Designing a minibinder against a ferredoxin-type protein

The target is a ferredoxin-type protein from Stappiaceae, and the sequence shown may be one domain of it.

Target sequence: MSVERNFPAAHVQLRDVSSSPEDRLIRPPWTSETSIQNHCTGCDACVHACPQLILRPDKDNKPFVDFDAGECTFCEKCALACEEPVFDLAKTAPWKHKSVVASSCLQNNGVSCQLCSDVCPVSAFRIETAGARKGHVVVDTELCTGCGSCVSTCPLGAVSLRELPAADPVAA

The site is made largely of loops. It includes a mostly nonpolar patch around L106, C113, L115 and P155, along with charged residues such as R56, D68 and D118.

The starting binder is an 84-residue helical miniprotein: QRERERRIRRARRRIALAIEVILYNIAEGLGMTDEVLREVMKLVFNAMDELSRELMYETLTRYRGSINPAYAKMEKFWKELMNQ

The two are predicted to dock like this:
Amino acid sequence: MSVERNFPAAHVQLRDVSSSPEDRLIRPPWTSETSIQNHCTGCDACVHACPQLILRPDKDNKPFVDFDAGECTFCEKCALACEEPVFDLAKTAPWKHKSVVASSCLQNNGVSCQLCSDVCPVSAFRIETAGARKGHVVVDTELCTGCGSCVSTCPLGAVSLRELPAADPVAA
Amino acid sequence: QRERERRIRRARRRIALAIEVILYNIAEGLGMTDEVLREVMKLVFNAMDELSRELMYETLTRYRGSINPAYAKMEKFWKELMNQ
């Protein structure tokens, strides 16, 4: 960086270069940050129970999902292994987050890439060609389950999982 | 130390995926014959260490559900190189 005072932010940002190192920790399915902080003992039962090997302990021994390691299949084994009231299988949805595609996406920048679409088990991704040269990636948030299969397949790390802004009046 | 090793493995996976996308765009954009694709993949394979070769194969097998024949060809050719 001695030649450059800052990143060349005038064009597409590579997610790994511009990302905060703090990582957005996503908690296991059917949990909340409140249930984790209030009830998780750090016993790692859920970590060992996950057959996809995607659960890891954070610095406080609380579980989080490492979507670079794989995807969630919603098998419920993490919830069934936990002996504390951390998981709530009565929840309608295991997560509220959805896939979000950052501006660094190769497809959005004219390089053909369909890896996220090819791996999605519910076909939530499509290429929208509204005037664009090769089109851009659109996520159908109604179809997206939040399983994370698209995250580890992105060569630039342009796919992440985020809770979308609360435009839904249900919470109000 | 373990966190550093995970970051390195993640970077290697992302490099392998990027190479796959590059090869796909070259094959689709240039109408590359199977013979030329094989030779390009052989050059890439020989430039990789064993861990990167295994990660490349792992990423290619994730696209078996794709109907895109270029990815199926890349998986087949890469497997042949790994078995030599």
């Amino acid at each position: 960086m001695s030649v450059e005072r800052n990143f060349p932010a005038a064009h597409v940002q590579l997610r790994d270069v511009s990302s905060s190192p703090e990582d957005r920790l996503i908690r296991p399915p059917w949990t909340s940050e409140t249930s984790i902080q209030n009830h998780c003992t750090g016993c790692d039962a859920c970590v060992h129970a996950c057959p996809q090997l995607i659960l890891r302990p954070d610095k406080d021994n609380k579980p989080f999902v490492d979507f670079d390691a794989g995807e969630c299949t919603f098998c419920e084994k993490c919830a069934l292994a936990c002996e504390e009231p951390v998981f709530d299988l009565a929840k309608t949805a295991p997560w509220k987050h959805k896939s979000v595609v950052a501006s660094s996406c190769l497809q959005n920048n004219g390089v053909s890439c369909q890896l996220c679409s090819d791996v999605c088990p519910v076909s939530a991704f499509r290429i929208e060609t509204a005037g664009a040269r090769k089109g851009h990636v659109v996520v159908d948030t109604e179809l997206c389950t939040g399983c994370g299969s698209c995250v580890s397949t992105c060569p630039l790390g342009a796919v992440s999982l985020r809770e979308l802004p609360a435009a839904d009046p249900v919470a109000a | 130390q373990r966190e550093r090793e995970r970051r390195i493995r993640r970077a290697r996976r992302r490099i392998a995926l990027a190479i796959e996308v590059i090869l796909y765009n070259i094959a689709e954009g240039l109408g590359m014959t199977d013979e030329v694709l094989r030779e390009v993949m052989k050059l890439v394979f020989n430039a990789m260490d064993e861990l990167s070769r295994e990660l490349m194969y792992e990423t290619l097998t994730r696209y078996r559900g794709s109907i895109n024949p270029a990815y199926a060809k890349m998986e087949k050719f890469w497997k042949e190189l790994m078995n030599q």

It meets the target mainly through helix 1, with further contacts from helices 3 and 4. All structures and outcomes here are in silico predictions, and no binding has been measured. Mutations are always in the binder, and each design is compared with the working design, the best one so far.

Design 1. L17Y with V21D, both in helix 1, ranks below the starting binder. Binder L17 originally rests on target T153 and P155, and binder V21 on target L106, C113 and L115. The variant has no reliable pose. A bulkier ring and a buried charge could each disturb this nonpolar patch, but their effects cannot be separated.

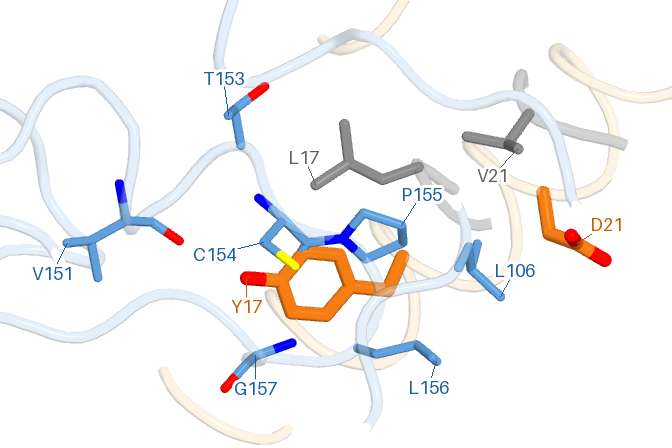
L17Y and V21D laid onto the earlier pose near target L106, T153 and P155, with old side chains gray, new ones orange and target residues blue. Each close-up shows one of several predicted models, with close polar atoms joined by dashes; only those that persist from model to model count as bonds in the text.

Design 2. R14N and N25Y, also in helix 1, score lower together. Binder R14 forms a salt bridge with target D68 and lies against P155, while binder N25 hydrogen bonds to the backbone of target S112. The variant cannot be placed with confidence. Asparagine may lack the reach of arginine, and tyrosine may be too large for the spot beside S112.

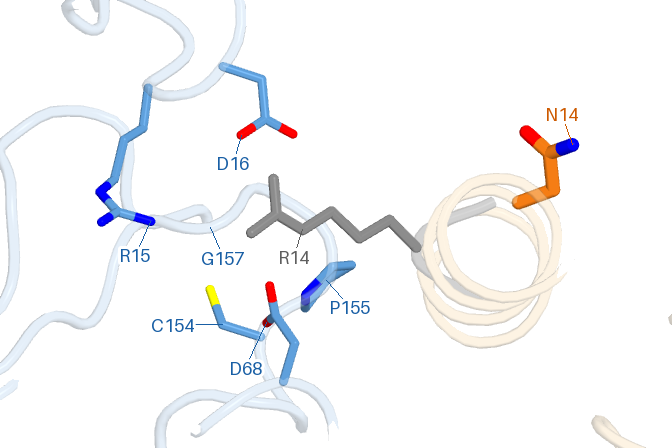
R14N laid onto the earlier pose, near target D68, C154 and P155.

Design 3. The helix 1 pair I8K and R10Y ranks higher. Binder position 8 has no lasting target contact either way. At position 10, arginine pairs with target D68 but also sits near the like charge of target R56. Tyrosine instead hydrogen bonds to target D66 and lies against D66, D68 and A69. Broader packing and less repulsion plausibly outweigh the loss of the salt bridge and of hydrogen bonds from binder R62 and S66, though R10Y is not tested alone. Both mutations enter the working design.

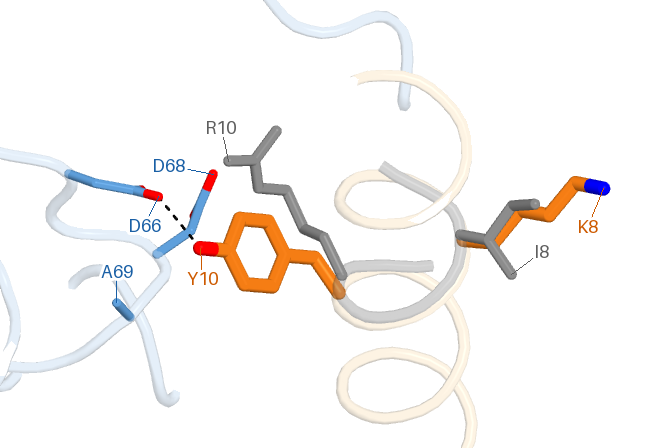
The I8K and R10Y design, shown near target D66, D68 and A69.

Design 4. R2E, at the start of helix 1, scores level with the working design and is not kept. Neither side chain engages the target consistently, which probably explains why reversing the charge matters so little.

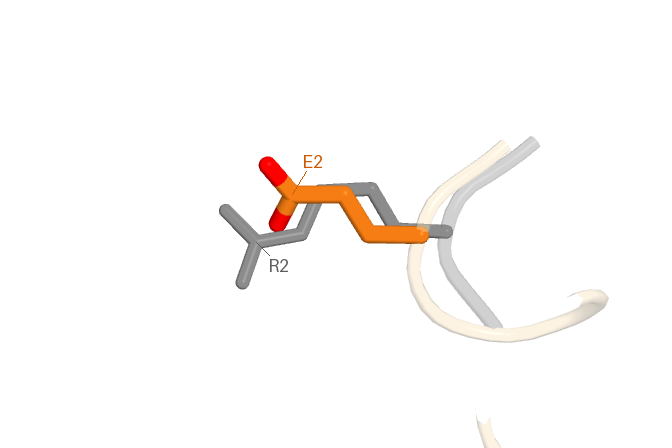
R2E, with no target residue close enough to be drawn.

Design 5. With N25R alone, the binder ranks far lower. The asparagine in helix 1 sits against target S112 and hydrogen bonds to its backbone, whereas the arginine variant has no dependable pose. Together with the tyrosine in design 2, this suggests a close-fitting spot that suits a short polar side chain.

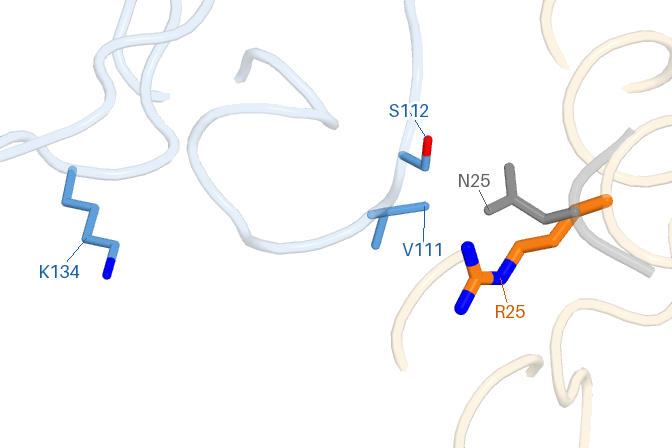
N25R near target V111, S112 and K134.

Design 6. Combining R13Y and R14I in helix 1 puts the binder far below the working design. Binder R13 hydrogen bonds to the backbone of target D68 and S152, and binder R14 contacts target D68 and P155. No trustworthy pose emerges without them. The loss of two long, flexible hydrogen bond donors is a likely cause, although the share of each is unknown.

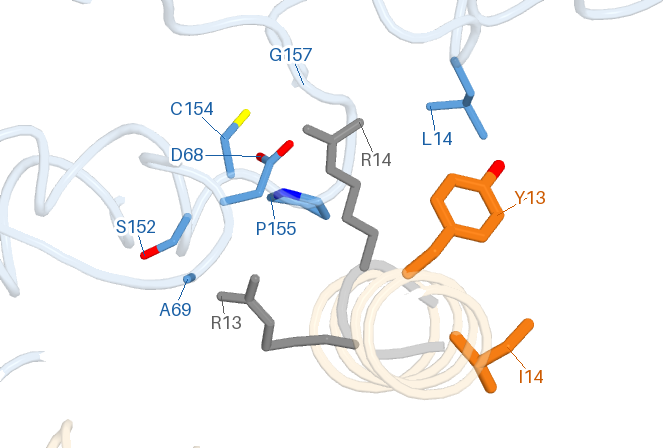
R13Y and R14I laid onto the earlier pose, near target D68, S152 and P155.

Design 7. R14Q with Y24F, again in helix 1, ranks lower. Glutamine finds the backbone of target C154 but gives up the arginine's contacts with D68 and P155. Phenylalanine settles against target S112, which the tyrosine only grazes. Elsewhere, binder R13 and S66 gain contacts, while binder Y10 loses its hold on target D66. All three replacements of R14 fare worse, which points to a preference for arginine, but each comes with a second mutation.

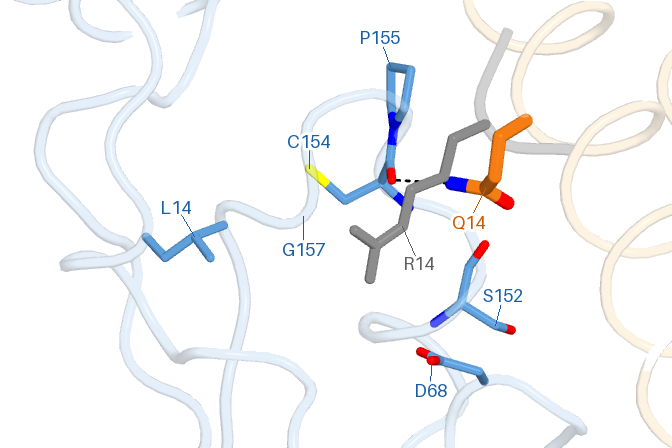
R14Q near target D68, C154 and P155.

Design 8. R6W in helix 1 and Y63R in helix 3 score below the working design. Tryptophan removes a like charge beside target R56 but hardly reaches that residue. Binder Y63 covers target L115, D118 and V119 and hydrogen bonds to T153, while arginine contacts only D118, through a salt bridge. Binder R13 also loses its bond to the target D68 backbone. In this pose, one new ion pair apparently does not repay those losses.

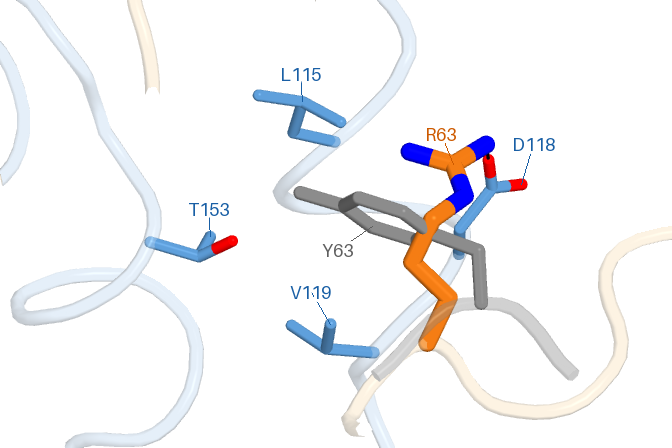
Y63R near target L115, D118, V119 and T153.

Design 9. S52A and R62E, both in helix 3, rank far higher. Binder position 52 stays clear of the target, and position 62 loses its salt bridge with target E71 without finding another partner. The pose shifts. Binder R14 leaves target D68 to hydrogen bond with the backbone of P155 and L156, binder L43 meets target N109, and binder Y63 lets go of target L115 and T153.

The mutated residues' own contacts do not explain the gain. Glutamate may disfavor the old placement near target E71, or alanine may steady the helix. Both mutations are carried forward.

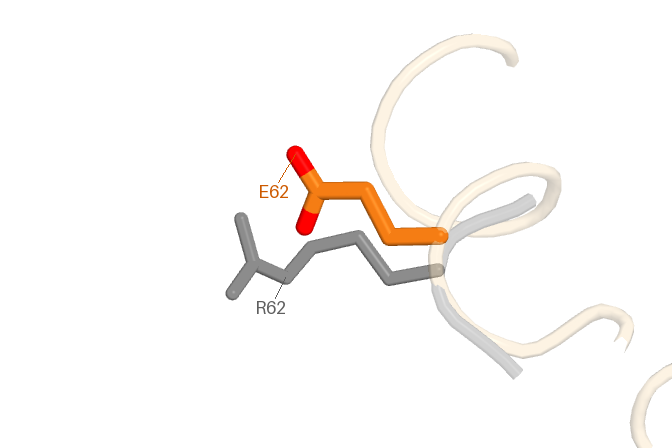
R62E with the old binder laid onto the new pose, and no target residue close enough to be drawn.

Design 10. The helix 2 mutations V40I and A47R score far lower. Isoleucine rests more fully on target V111 than valine does. Arginine keeps the alanine's contact with target L156, adds S104 and hydrogen bonds to the backbone of L156 and G157. Yet the pose moves, and binder R14 drops its backbone bonds to target P155 and L156 and returns to D68. The new arginine may compete with R14 for the same loop, so that local gains cost a better overall arrangement.

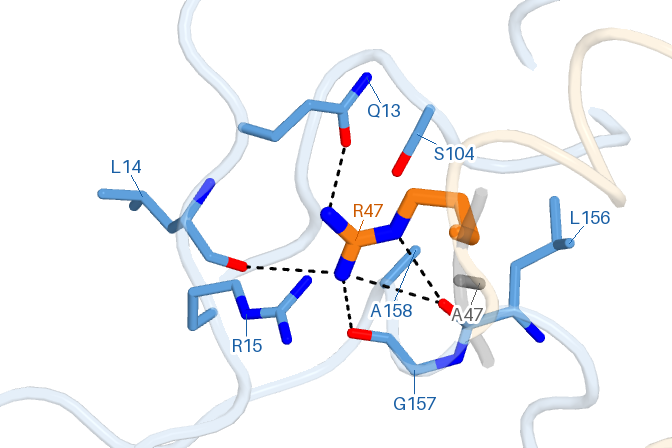
A47R near target S104, L156 and G157.

Design 11. A47N by itself ranks above the working design and is kept. Like alanine, this helix 2 asparagine rests on target L156, and nearby binder L43 now also reaches target S104. No new hydrogen bond appears. A modest increase in size may improve the fit without displacing binder R14.

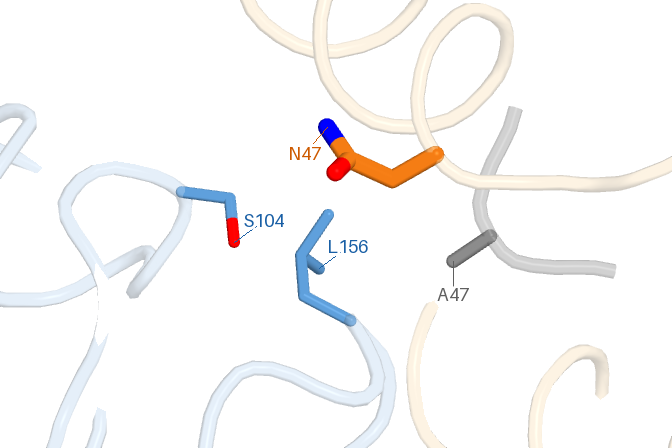
A47N near target S104 and L156.

Design 12. R12K in helix 1 with Y63N in helix 3 leaves the ranking about unchanged and is not adopted. The pose shifts, but neither position holds a steady target contact before or after. Binder Y63 has evidently become dispensable since the rearrangement in design 9.

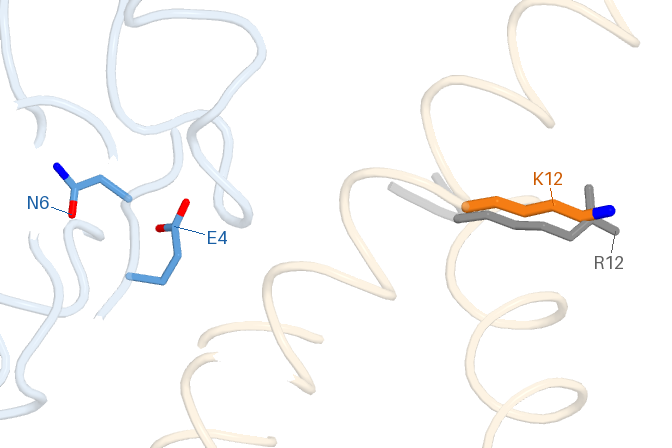
R12K near target E4 and N6.

Design 13. A16K and L17K in helix 1 rank lower. Binder position 16 is off the interface in both versions. Binder L17 lies on target L115, T153 and P155, whereas lysine makes no persistent contact and the pose changes. As in design 1, the result suggests that this patch suits a medium-sized aliphatic side chain, although an effect of A16K cannot be excluded.

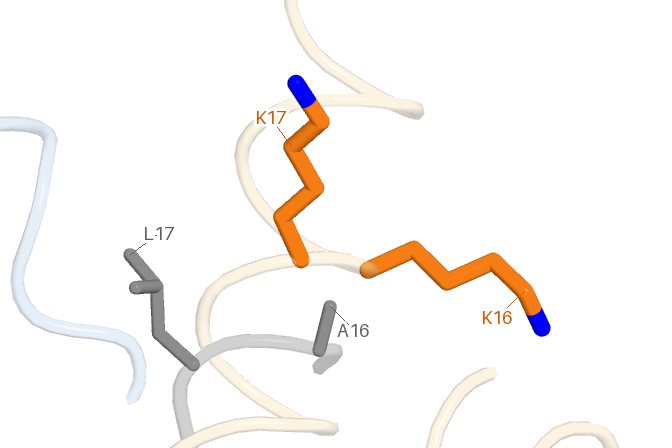
A16K and L17K with the old binder laid onto the new pose, and no target residue close enough to be drawn.

Design 14. Y63N on its own scores on a par with the working design, which stays as it is. The pose shifts, and neither side chain at this helix 3 position stays in touch with the target. This supports the reading of design 12 that the ring is no longer needed.

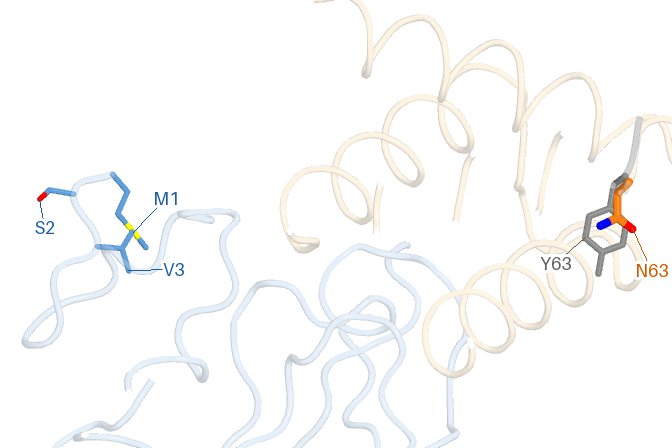
Y63N near target M1, S2 and V3.

Design 15. E3R with R12N, both in helix 1, ranks about the same and is set aside. Binder position 3 loses its salt bridge with target R56, position 12 remains unengaged, and the pose shifts. That peripheral ion pair seems to contribute little.

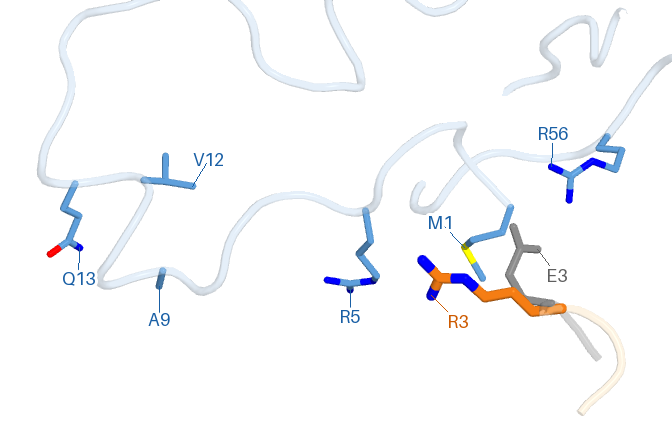
E3R near target R5, Q13 and R56.

The best overall is design 11, which carries I8K, R10Y, A47N, S52A and R62E. It ranks far above the starting binder, and its predicted interface is confident.

Final sequence: QRERERRKRYARRRIALAIEVILYNIAEGLGMTDEVLREVMKLVFNNMDELARELMYETLTEYRGSINPAYAKMEKFWKELMNQ

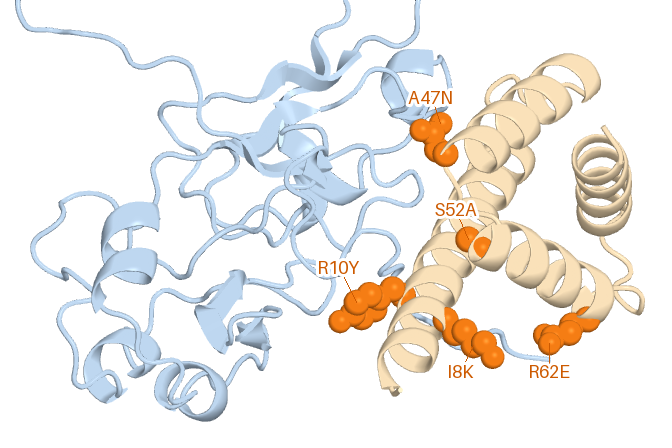
The final complex, with the target pale blue, the binder pale orange and side chains that differ from the start shown as orange spheres.

Against this target, the predictions favor an interface carried by helix 1. Aliphatic side chains at binder positions 17 and 21 cover target L106, C113, L115, T153 and P155. Around them, binder Y10 lies on the target's D66 to A69 loop, and three polar residues bond to the target backbone: R13 to S152, R14 to P155 and L156, and N25 to S112. Helix 2 adds support, with binder L43 on target S104 and N109, and binder V44 and a compact N47 on target L156. From a binder loop, M32 meets target V111 and the L30 backbone bonds to target K134.

The predictions also favor A52 and E62 as a pair, though neither holds a target contact, and they tolerate the changes tried at binder positions 2, 3, 12 and, in the final pose, 63. They disfavor large side chains at binder position 25 and, on the evidence of paired mutations, charge at 17 or 21, loss of the arginines at 13 and 14, and arginine at 47. Close packing and bonds to the target backbone appear to count for more here than salt bridges.